A nanobody against a hemerythrin-like protein

The target is a hemerythrin-like domain-containing protein from Bacteroidota, possibly a single domain of it. The site is almost entirely helical, with charged and polar side chains surrounding a few hydrophobic ones.

Target sequence: MSTTTEKRVHINDLHSDHMIWLNTLAFCKEEIGIFEKRMGEIAQRNTHQEVMAELEHFQNQYIRQREVIDELRHDLKQHENGLAKEAKEHPIAVDHRLFHDHSGQRDAMQTFEKLYRELKDEFMAWLAKRM

Starting nanobody: QVQLVESGGGLVQPGGSLRLSCVASGFTNSYYFMNWFRQAPGKEREFVAGVLVSVDITYYADSVKGRFTVSRDDAKNTVYLQMNSLKPEDTGVYYCKRRLRRSGGDLWGQGTQVTVSS

In silico complex, binder last:
């Protein structure tokens, strides 16, 4: 088993993670669009000041999530370009920084997924009360 | 810097029409509520109409439903309020408002005066 073969298998694992995470982020972005549509439907039925303030609160939270999604996607695409360059230019050894950056991206993705799920849970509970 | 500027107010007779404009500048995304409020002298600001821009859904206070219409020109970064069948009760200063994305606070325009009287 050559070092080059092991490096390509390892890089493929990182690439696979990137694809999974990019798909997750794309799905979350689509979900936010659906939730915004739901918020608009509620606004059409009820424009009481308290309801409108709650809708604006959730929209602000989802705007923040869209920004986090865009930042994570940018970072993942930049790291993916680095993996492609590393696989071509350094067939024997992988730059330790690429693995360190990947671990940081995993942590960021896990944090995003946790916070996004918490926001969705809060929002869905709120919807149940306002519908 | 981010800014909202209203225009198009004026004096009209009951039954008349006006179109208000809210020009937004300095914003980089379209996923927001843009809301119109109005304030009569001695009263609190009240919601009038709005749009959730990302999905293009408009909504209205009961007092204006069927008379007012919100529309957009995204190329000009502008939201309009078409006000038809105006009544003296519609008199007031009209503001557009948007929630700021970073702070969660609100950005208000300076307001435009609408006066409906015979």
């Amino acid at each position: 088993m050559s070092t080059t073969t092991e490096k390509r298998v390892h890089i493929n694992d990182l690439h696979s993670d990137h694809m999974i995470w990019l798909n997750t982020l794309a799905f979350c972005k689509e979900e936010i669009g659906i939730f915004e549509k739901r918020m608009g439907e509620i606004a059409q039925r009820n424009t009481h000041q308290e309801v409108m303030a709650e809708l604006e609160h959730f929209q602000n939270q989802y705007i923040r999530q869209r920004e986090v999604i865009d930042e994570l996607r940018h970072d993942l695409k930049q790291h993916e370009n680095g993996l492609a360059k590393e696989a071509k230019e350094h067939p024997i050894a992988v730059d330790h920084r690429l693995f360190h950056d990947h671990s940081g991206q995993r942590d960021a993705m896990q944090t995003f997924e946790k916070l996004y799920r918490e926001l969705k849970d809060e929002f869905m509970a709120w919807l149940a009360k306002r519908m | 810097q981010v800014q909202l500027v209203e225009s198009g107010g004026g004096l009209v007779q009951p039954g008349g029409s006006l179109r208000l404009s809210c020009v937004a500048s300095g914003f980089t995304n379209s996923y927001y509520f843009m809301n119109w409020f109005r304030q009569a002298p001695g009263k609190e600001r009240e919601f009038v109409a709005g749009v959730l821009v990302s999905v293009d859904i408009t909504y209205y206070a009961d007092s204006v439903k069927g008379r007012f219409t919100v529309s957009r020109d995204d190329a000009k970064n502008t939201v309009y309020l078409q006000m038809n069948s105006l009544k003296p009760e519609d008199t007031g200063v009209y503001y557009c408002k948007r929630r700021l994305r970073r702070s969660g606070g609100d950005l208000w325009g300076q307001g435009t005066q609408v006066t409906v009287s015979s």

Numbering is sequential along each chain, not an antibody scheme. All structures are computed, and every effect on binding is a judgment drawn from a predicted interface rather than a measurement. Each candidate is compared with its parent, the best design so far, and edited positions always belong to the binder.

The first candidate changes N to S at position 29 in CDR1 and L to I at position 52 in CDR2. N29 only grazes the target's I63 and E67, while L52 rests on its E36 and Q59. The predicted grip tightens greatly, and this becomes the parent. S29 hydrogen-bonds to the target's E67, and I52 adds contact with its M39. The binder's Y31 gains hydrogen bonds to the target's K29 and D70 and packs on E67, though the binder's R101 leaves the target's I63. Both loops seem better seated, but this comparison cannot divide the credit.

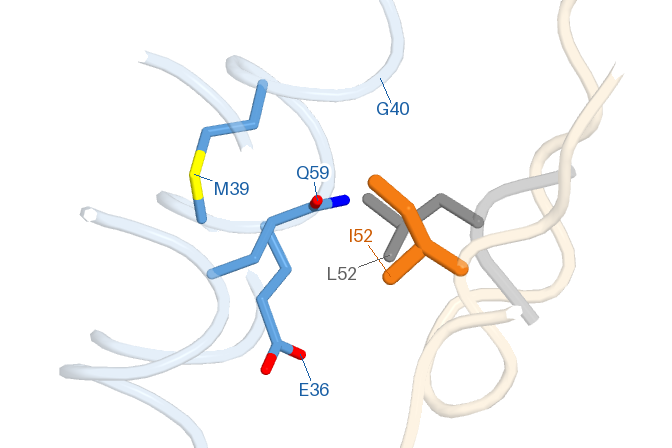
L to I at position 52, with the old side chain gray, the new one orange and the target's E36, M39, G40 and Q59 blue. In every panel, a dashed line is a polar contact in that particular model; the text goes by what most predictions agree on, which may be fewer bonds.

Next comes R to N at position 99 in CDR3, where the arginine forms a salt bridge with the target's E56 and lies against its N60. With this edit the complex is expected to form more readily, so it is carried forward. N99 packs on the target's I63 instead. The bridge may be dispensable because the binder's K97 already pairs with E56, and a shorter, neutral side chain may fit more easily.

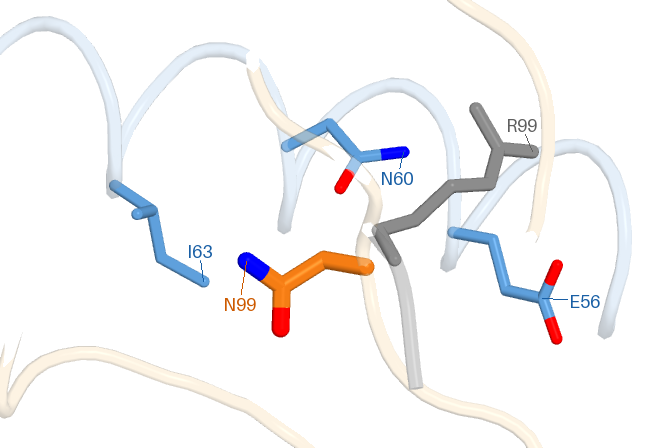
R to N at position 99, with the target's E56, N60 and I63.

Another candidate has S to E at position 54 and T to V at position 58, both in CDR2. The serine hydrogen-bonds to the target's E36, and the threonine's backbone to its Q44. In the model, this variant binds about as favorably as the parent, which stays. E54 trades the hydrogen bond for packing on the target's R66, perhaps an even exchange. V58 keeps the backbone bond, which needs no particular side chain, and the binder's I57 gains contact with Q44.

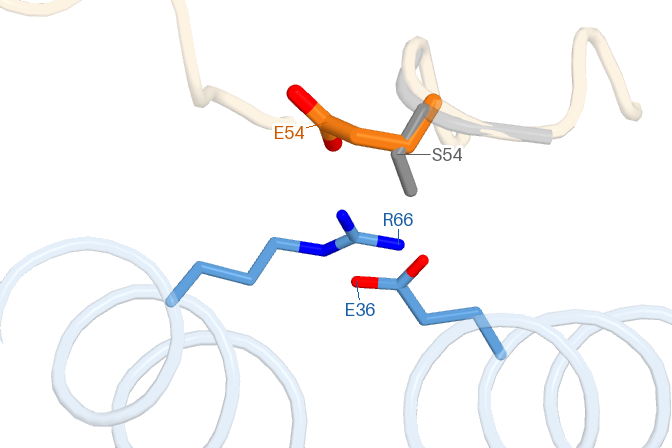
S to E at position 54, with the target's E36 and R66.

T to V at position 58 returns, now with N to R at position 35 in CDR1, where the asparagine hydrogen-bonds to the target's E56. The computed grip neither tightens nor loosens appreciably, and neither edit is kept. R35 makes a salt bridge with the target's E56, packs on its M52, and hydrogen-bonds to Q59 and the M52 backbone. Position 58 behaves as before. The richer contacts bring no clear gain, possibly because confining and desolvating an arginine costs as much as it earns.

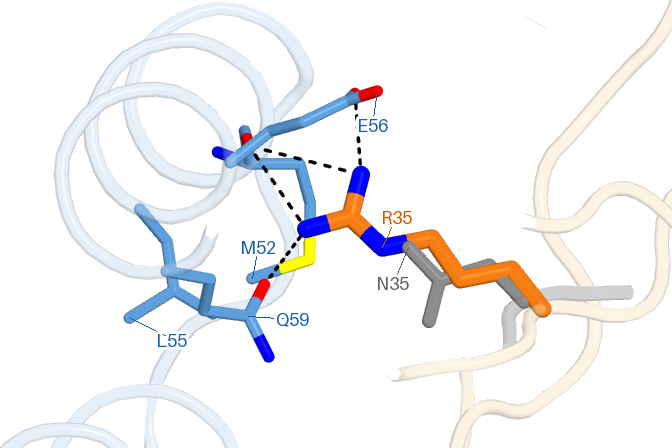
N to R at position 35, with the target's M52, L55, E56 and Q59.

The next pair is S to T at position 29 and Y to E at position 59 in CDR2. S29 bonds to the target's E67, while the tyrosine covers its A43, Q44 and M52. The complex is predicted to form far less readily, and the parent stands. No reliable placement emerges, so there are no new contacts to read. A carboxylate is a poor match for alanine and methionine, but threonine's extra methyl group could also contribute.

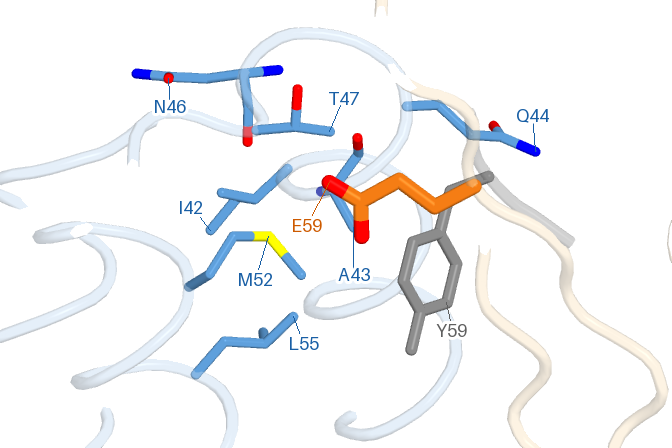
Y to E at position 59, laid onto the parent's pose, with the target's A43, Q44, M52 and L55 among the residues drawn.

Now take V to T at position 55 in CDR2 and K to Q at position 97 in CDR3. The valine sits against the target's G33, E36 and K37, and the lysine bridges to its E56. Modelled binding is much less favorable than the parent's, and both edits are dropped. The binder's position becomes uncertain. One edit puts a hydroxyl into a packing contact and the other removes a complementary charge, so either could be responsible.

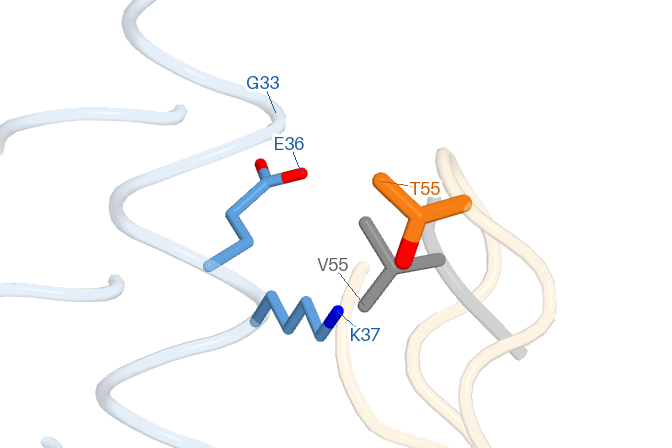
V to T at position 55, with the target's G33, E36 and K37.

A further candidate combines I to E at position 57 in CDR2 with R to G at position 101 in CDR3. The isoleucine lies on the target's K37 and G40, and the arginine pairs with its E67. The predicted grip loosens sharply, so the parent remains. The binder shifts: E57 bridges to the target's K88, outside the site, and G101 merely brushes its H10 and D13. The binder's Y31, F33 and I52 lose their packing on the target's E67, I63 and M39, respectively. A salt bridge in a displaced pose seems poor compensation.

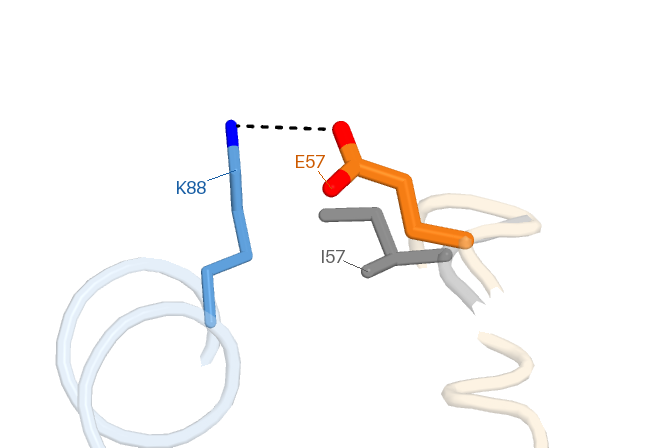
I to E at position 57, with the old binder laid onto the new pose and the target's K88 drawn.

Then comes Y to D at position 59 alone, replacing the ring that covers the target's A43, Q44 and M52. With this edit the complex is expected to form far less readily, and it is discarded. The model settles on no dependable arrangement. Here the loss belongs to one position, probably because a short, charged side chain cannot cover this largely nonpolar patch. That may also explain the earlier glutamate result.

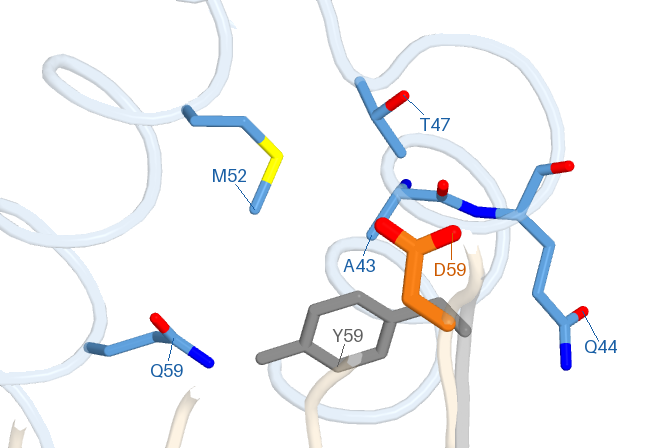
Y to D at position 59, laid onto the parent's pose, with the target's A43, Q44, T47, M52 and Q59.

The following candidate has I to M at position 57 and Y to F at position 59. The old residues touch the target's K37 and G40, and its A43, Q44 and M52, respectively. In the computed complex this variant binds more favorably, and it becomes the parent. Both positions keep those contacts, with M57 extending to the target's E41 and F59 to its L55. Flexible methionine plausibly follows the helix surface over the glycine, while a ring without a hydroxyl suits the hydrophobic patch. Their separate contributions are unknown.

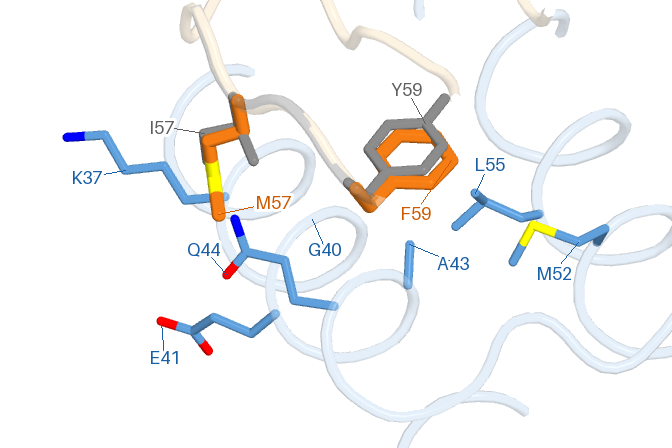
Y to F at position 59 and I to M at position 57, with the target's K37, G40, E41, A43, Q44, M52 and L55.

Next is S to V at position 29, where the serine hydrogen-bonds to the target's E67. The modelled grip loosens greatly, and serine stays. V29 makes no lasting contact, and the binder's Y31 loses its packing on the target's I63, E67 and D70. New contacts from the binder's Y32, F33 and N99 evidently do not compensate. A small hydrogen-bond donor here probably helps hold Y31 in place.

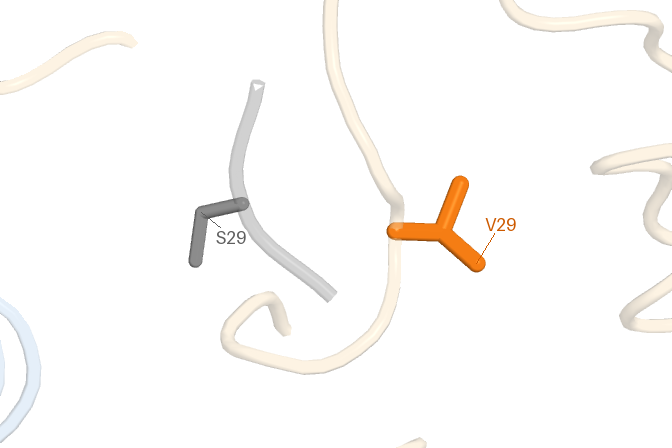
S to V at position 29, with the old binder laid onto the new pose and no target residue near enough to draw.

Another pair is S to Q at position 54 and V to L at position 55. The serine bonds to the target's E36, and the valine fits against its G33, E36 and K37. The complex is predicted to form much less readily, leaving the parent in place. No trustworthy pose appears. Crowding is possible, but the larger glutamate was tolerated at position 54, so size there is not a sufficient explanation. Leucine may fit poorly where valine approaches the helix.

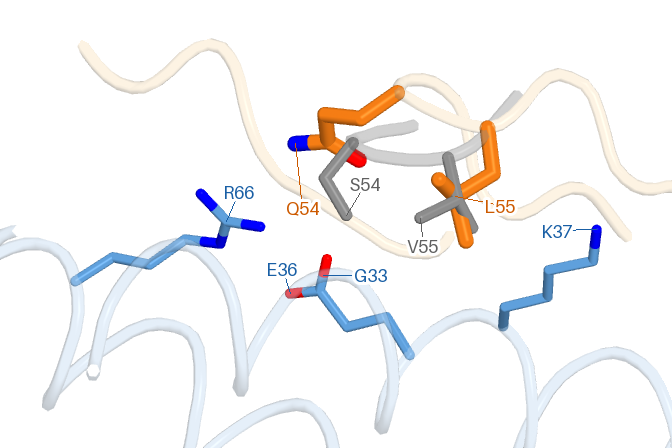
V to L at position 55 and S to Q at position 54, with the target's G33, E36, K37 and R66.

Now consider Y to T at position 31 in CDR1 with S to R at position 54. The tyrosine hydrogen-bonds to the target's K29 and D70 and packs along I63, R66, E67 and D70, while the serine bonds to its E36. Computed binding is far less favorable than the parent's, and neither edit survives. T31 has no stable contact. R54 bridges to the target's E36 but brings its positive charge close to R66, and the binder's F33, V55 and F59 each lose some packing. Both the missing ring and the repulsion are plausible causes.

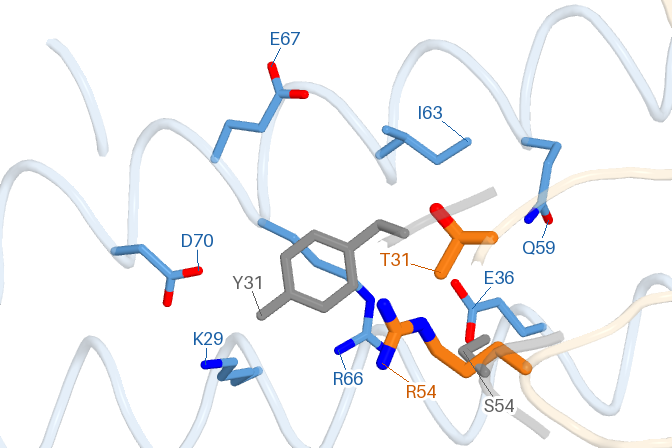
Y to T at position 31 and S to R at position 54, with the target's K29, E36, Q59, I63, R66, E67 and D70.

The next edit is R to A at position 101, where the arginine has no persistent target contact in the current parent. The predicted grip is essentially unchanged, and the parent is retained. A101 skims the target's I63, R64 and E67, and the binder's R102 comes near the like-charged R64. The arginine appears to contribute little by this stage.

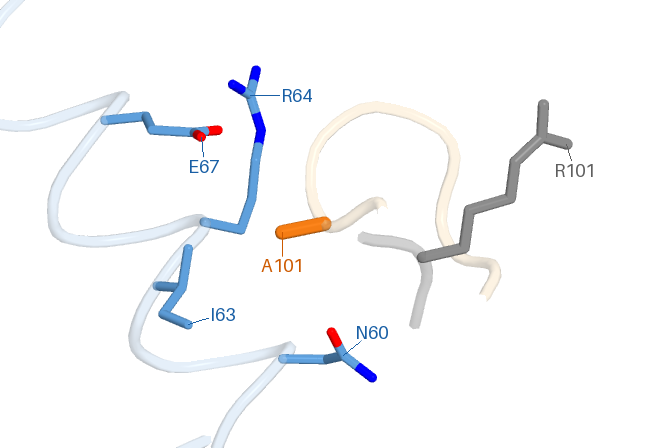
R to A at position 101, with the target's N60, I63, R64 and E67.

Then comes M to G at position 57, where the methionine spans the target's K37, G40 and E41. The complex is expected to form far less readily, so methionine stays. G57 makes no sustained contact. The binder's I52, V55 and framework F47 lose the target's M39, E36 and T47, respectively, despite some new packing elsewhere. Removing the side chain probably both uncovers the helix and loosens CDR2.

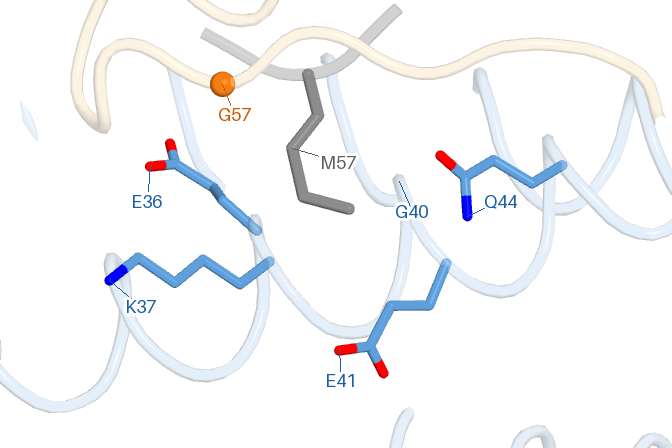
M to G at position 57, with the target's E36, K37, G40, E41 and Q44.

Another candidate has K to N at position 97, where the lysine packs against the target's E56 and forms a salt bridge. In the model it binds much less favorably than the parent and is set aside. N97 hardly reaches E56, and the binder's F33 loses the target's N60. Lysine's charge and reach both seem useful, consistent with the earlier loss in the candidate carrying glutamine here.

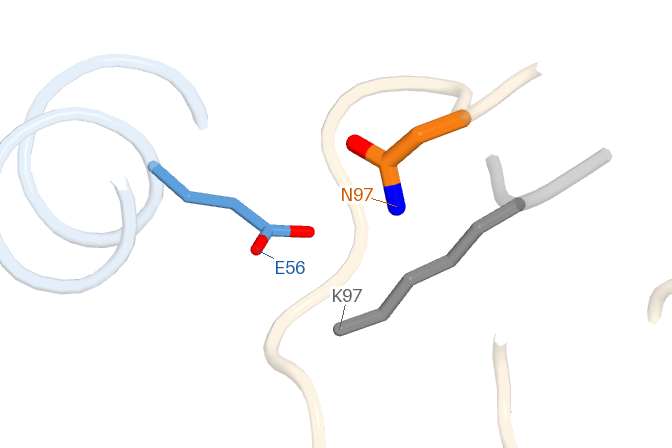
K to N at position 97, with the target's E56.

Next is I to L at position 52, restoring the starting residue where isoleucine touches the target's E36 and M39. The predicted grip loosens greatly, and isoleucine is kept. L52 retains E36 but misses M39. The two residues are isomers, so branching near the backbone probably directs isoleucine toward the methionine. This supports a real share for I52 in the first candidate's gain.

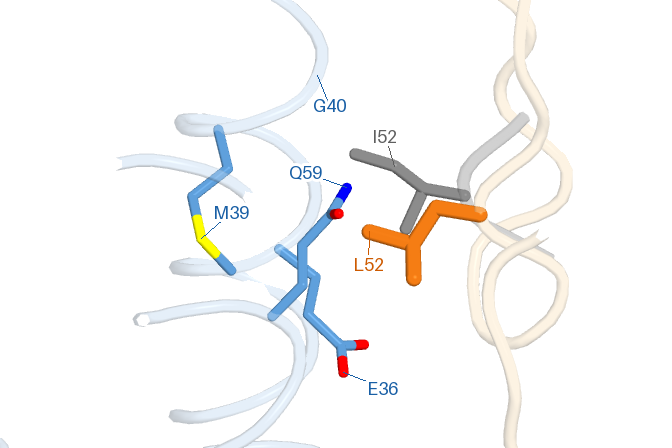
I to L at position 52, with the target's E36, M39, G40 and Q59.

The best design overall carries S29, I52, M57, F59 and N99. Its interface is modelled with confidence, and it is predicted to bind far better than the starting nanobody.

Final sequence: QVQLVESGGGLVQPGGSLRLSCVASGFTSSYYFMNWFRQAPGKEREFVAGVIVSVDMTFYADSVKGRFTVSRDDAKNTVYLQMNSLKPEDTGVYYCKRNLRRSGGDLWGQGTQVTVSS

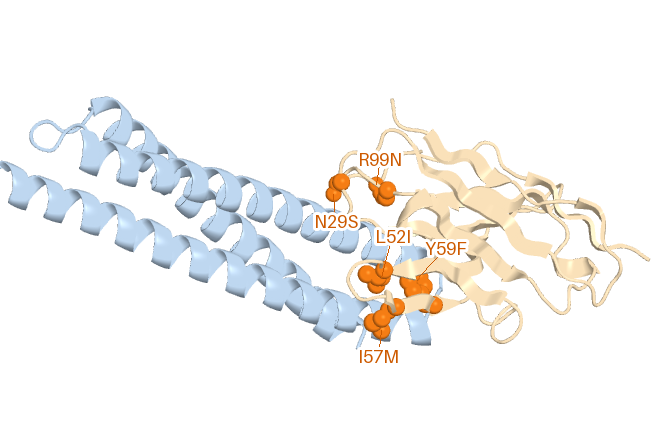
The whole final complex, with the target pale blue, the binder pale orange and the side chains that differ from the start as orange spheres.

For this target, the predictions favor closely fitted nonpolar side chains in CDR2: isoleucine at position 52 against the target's M39, methionine at 57 over its G40, and an aromatic ring at 59 on its A43, M52 and L55. Valine at 55 is worth keeping, though it was never changed alone. In CDR1, they favor serine at 29 bonding to the target's E67, beside a tyrosine at 31 that reaches its K29 and D70, with the binder's F33 packing along E56 to I63. The target's E56 is best served by lysine at 97, while asparagine is preferred to arginine at 99. Positions 35, 58 and 101 show some latitude, and 54 tolerates serine or glutamate.

The predictions argue against acids at 59, glycine at 57, leucine at 52, valine at 29 and loss of the charge at 97. Despite the target's charged surface, none of the added salt bridges comes with a predicted gain, and preserving the fit of the loops appears to matter more.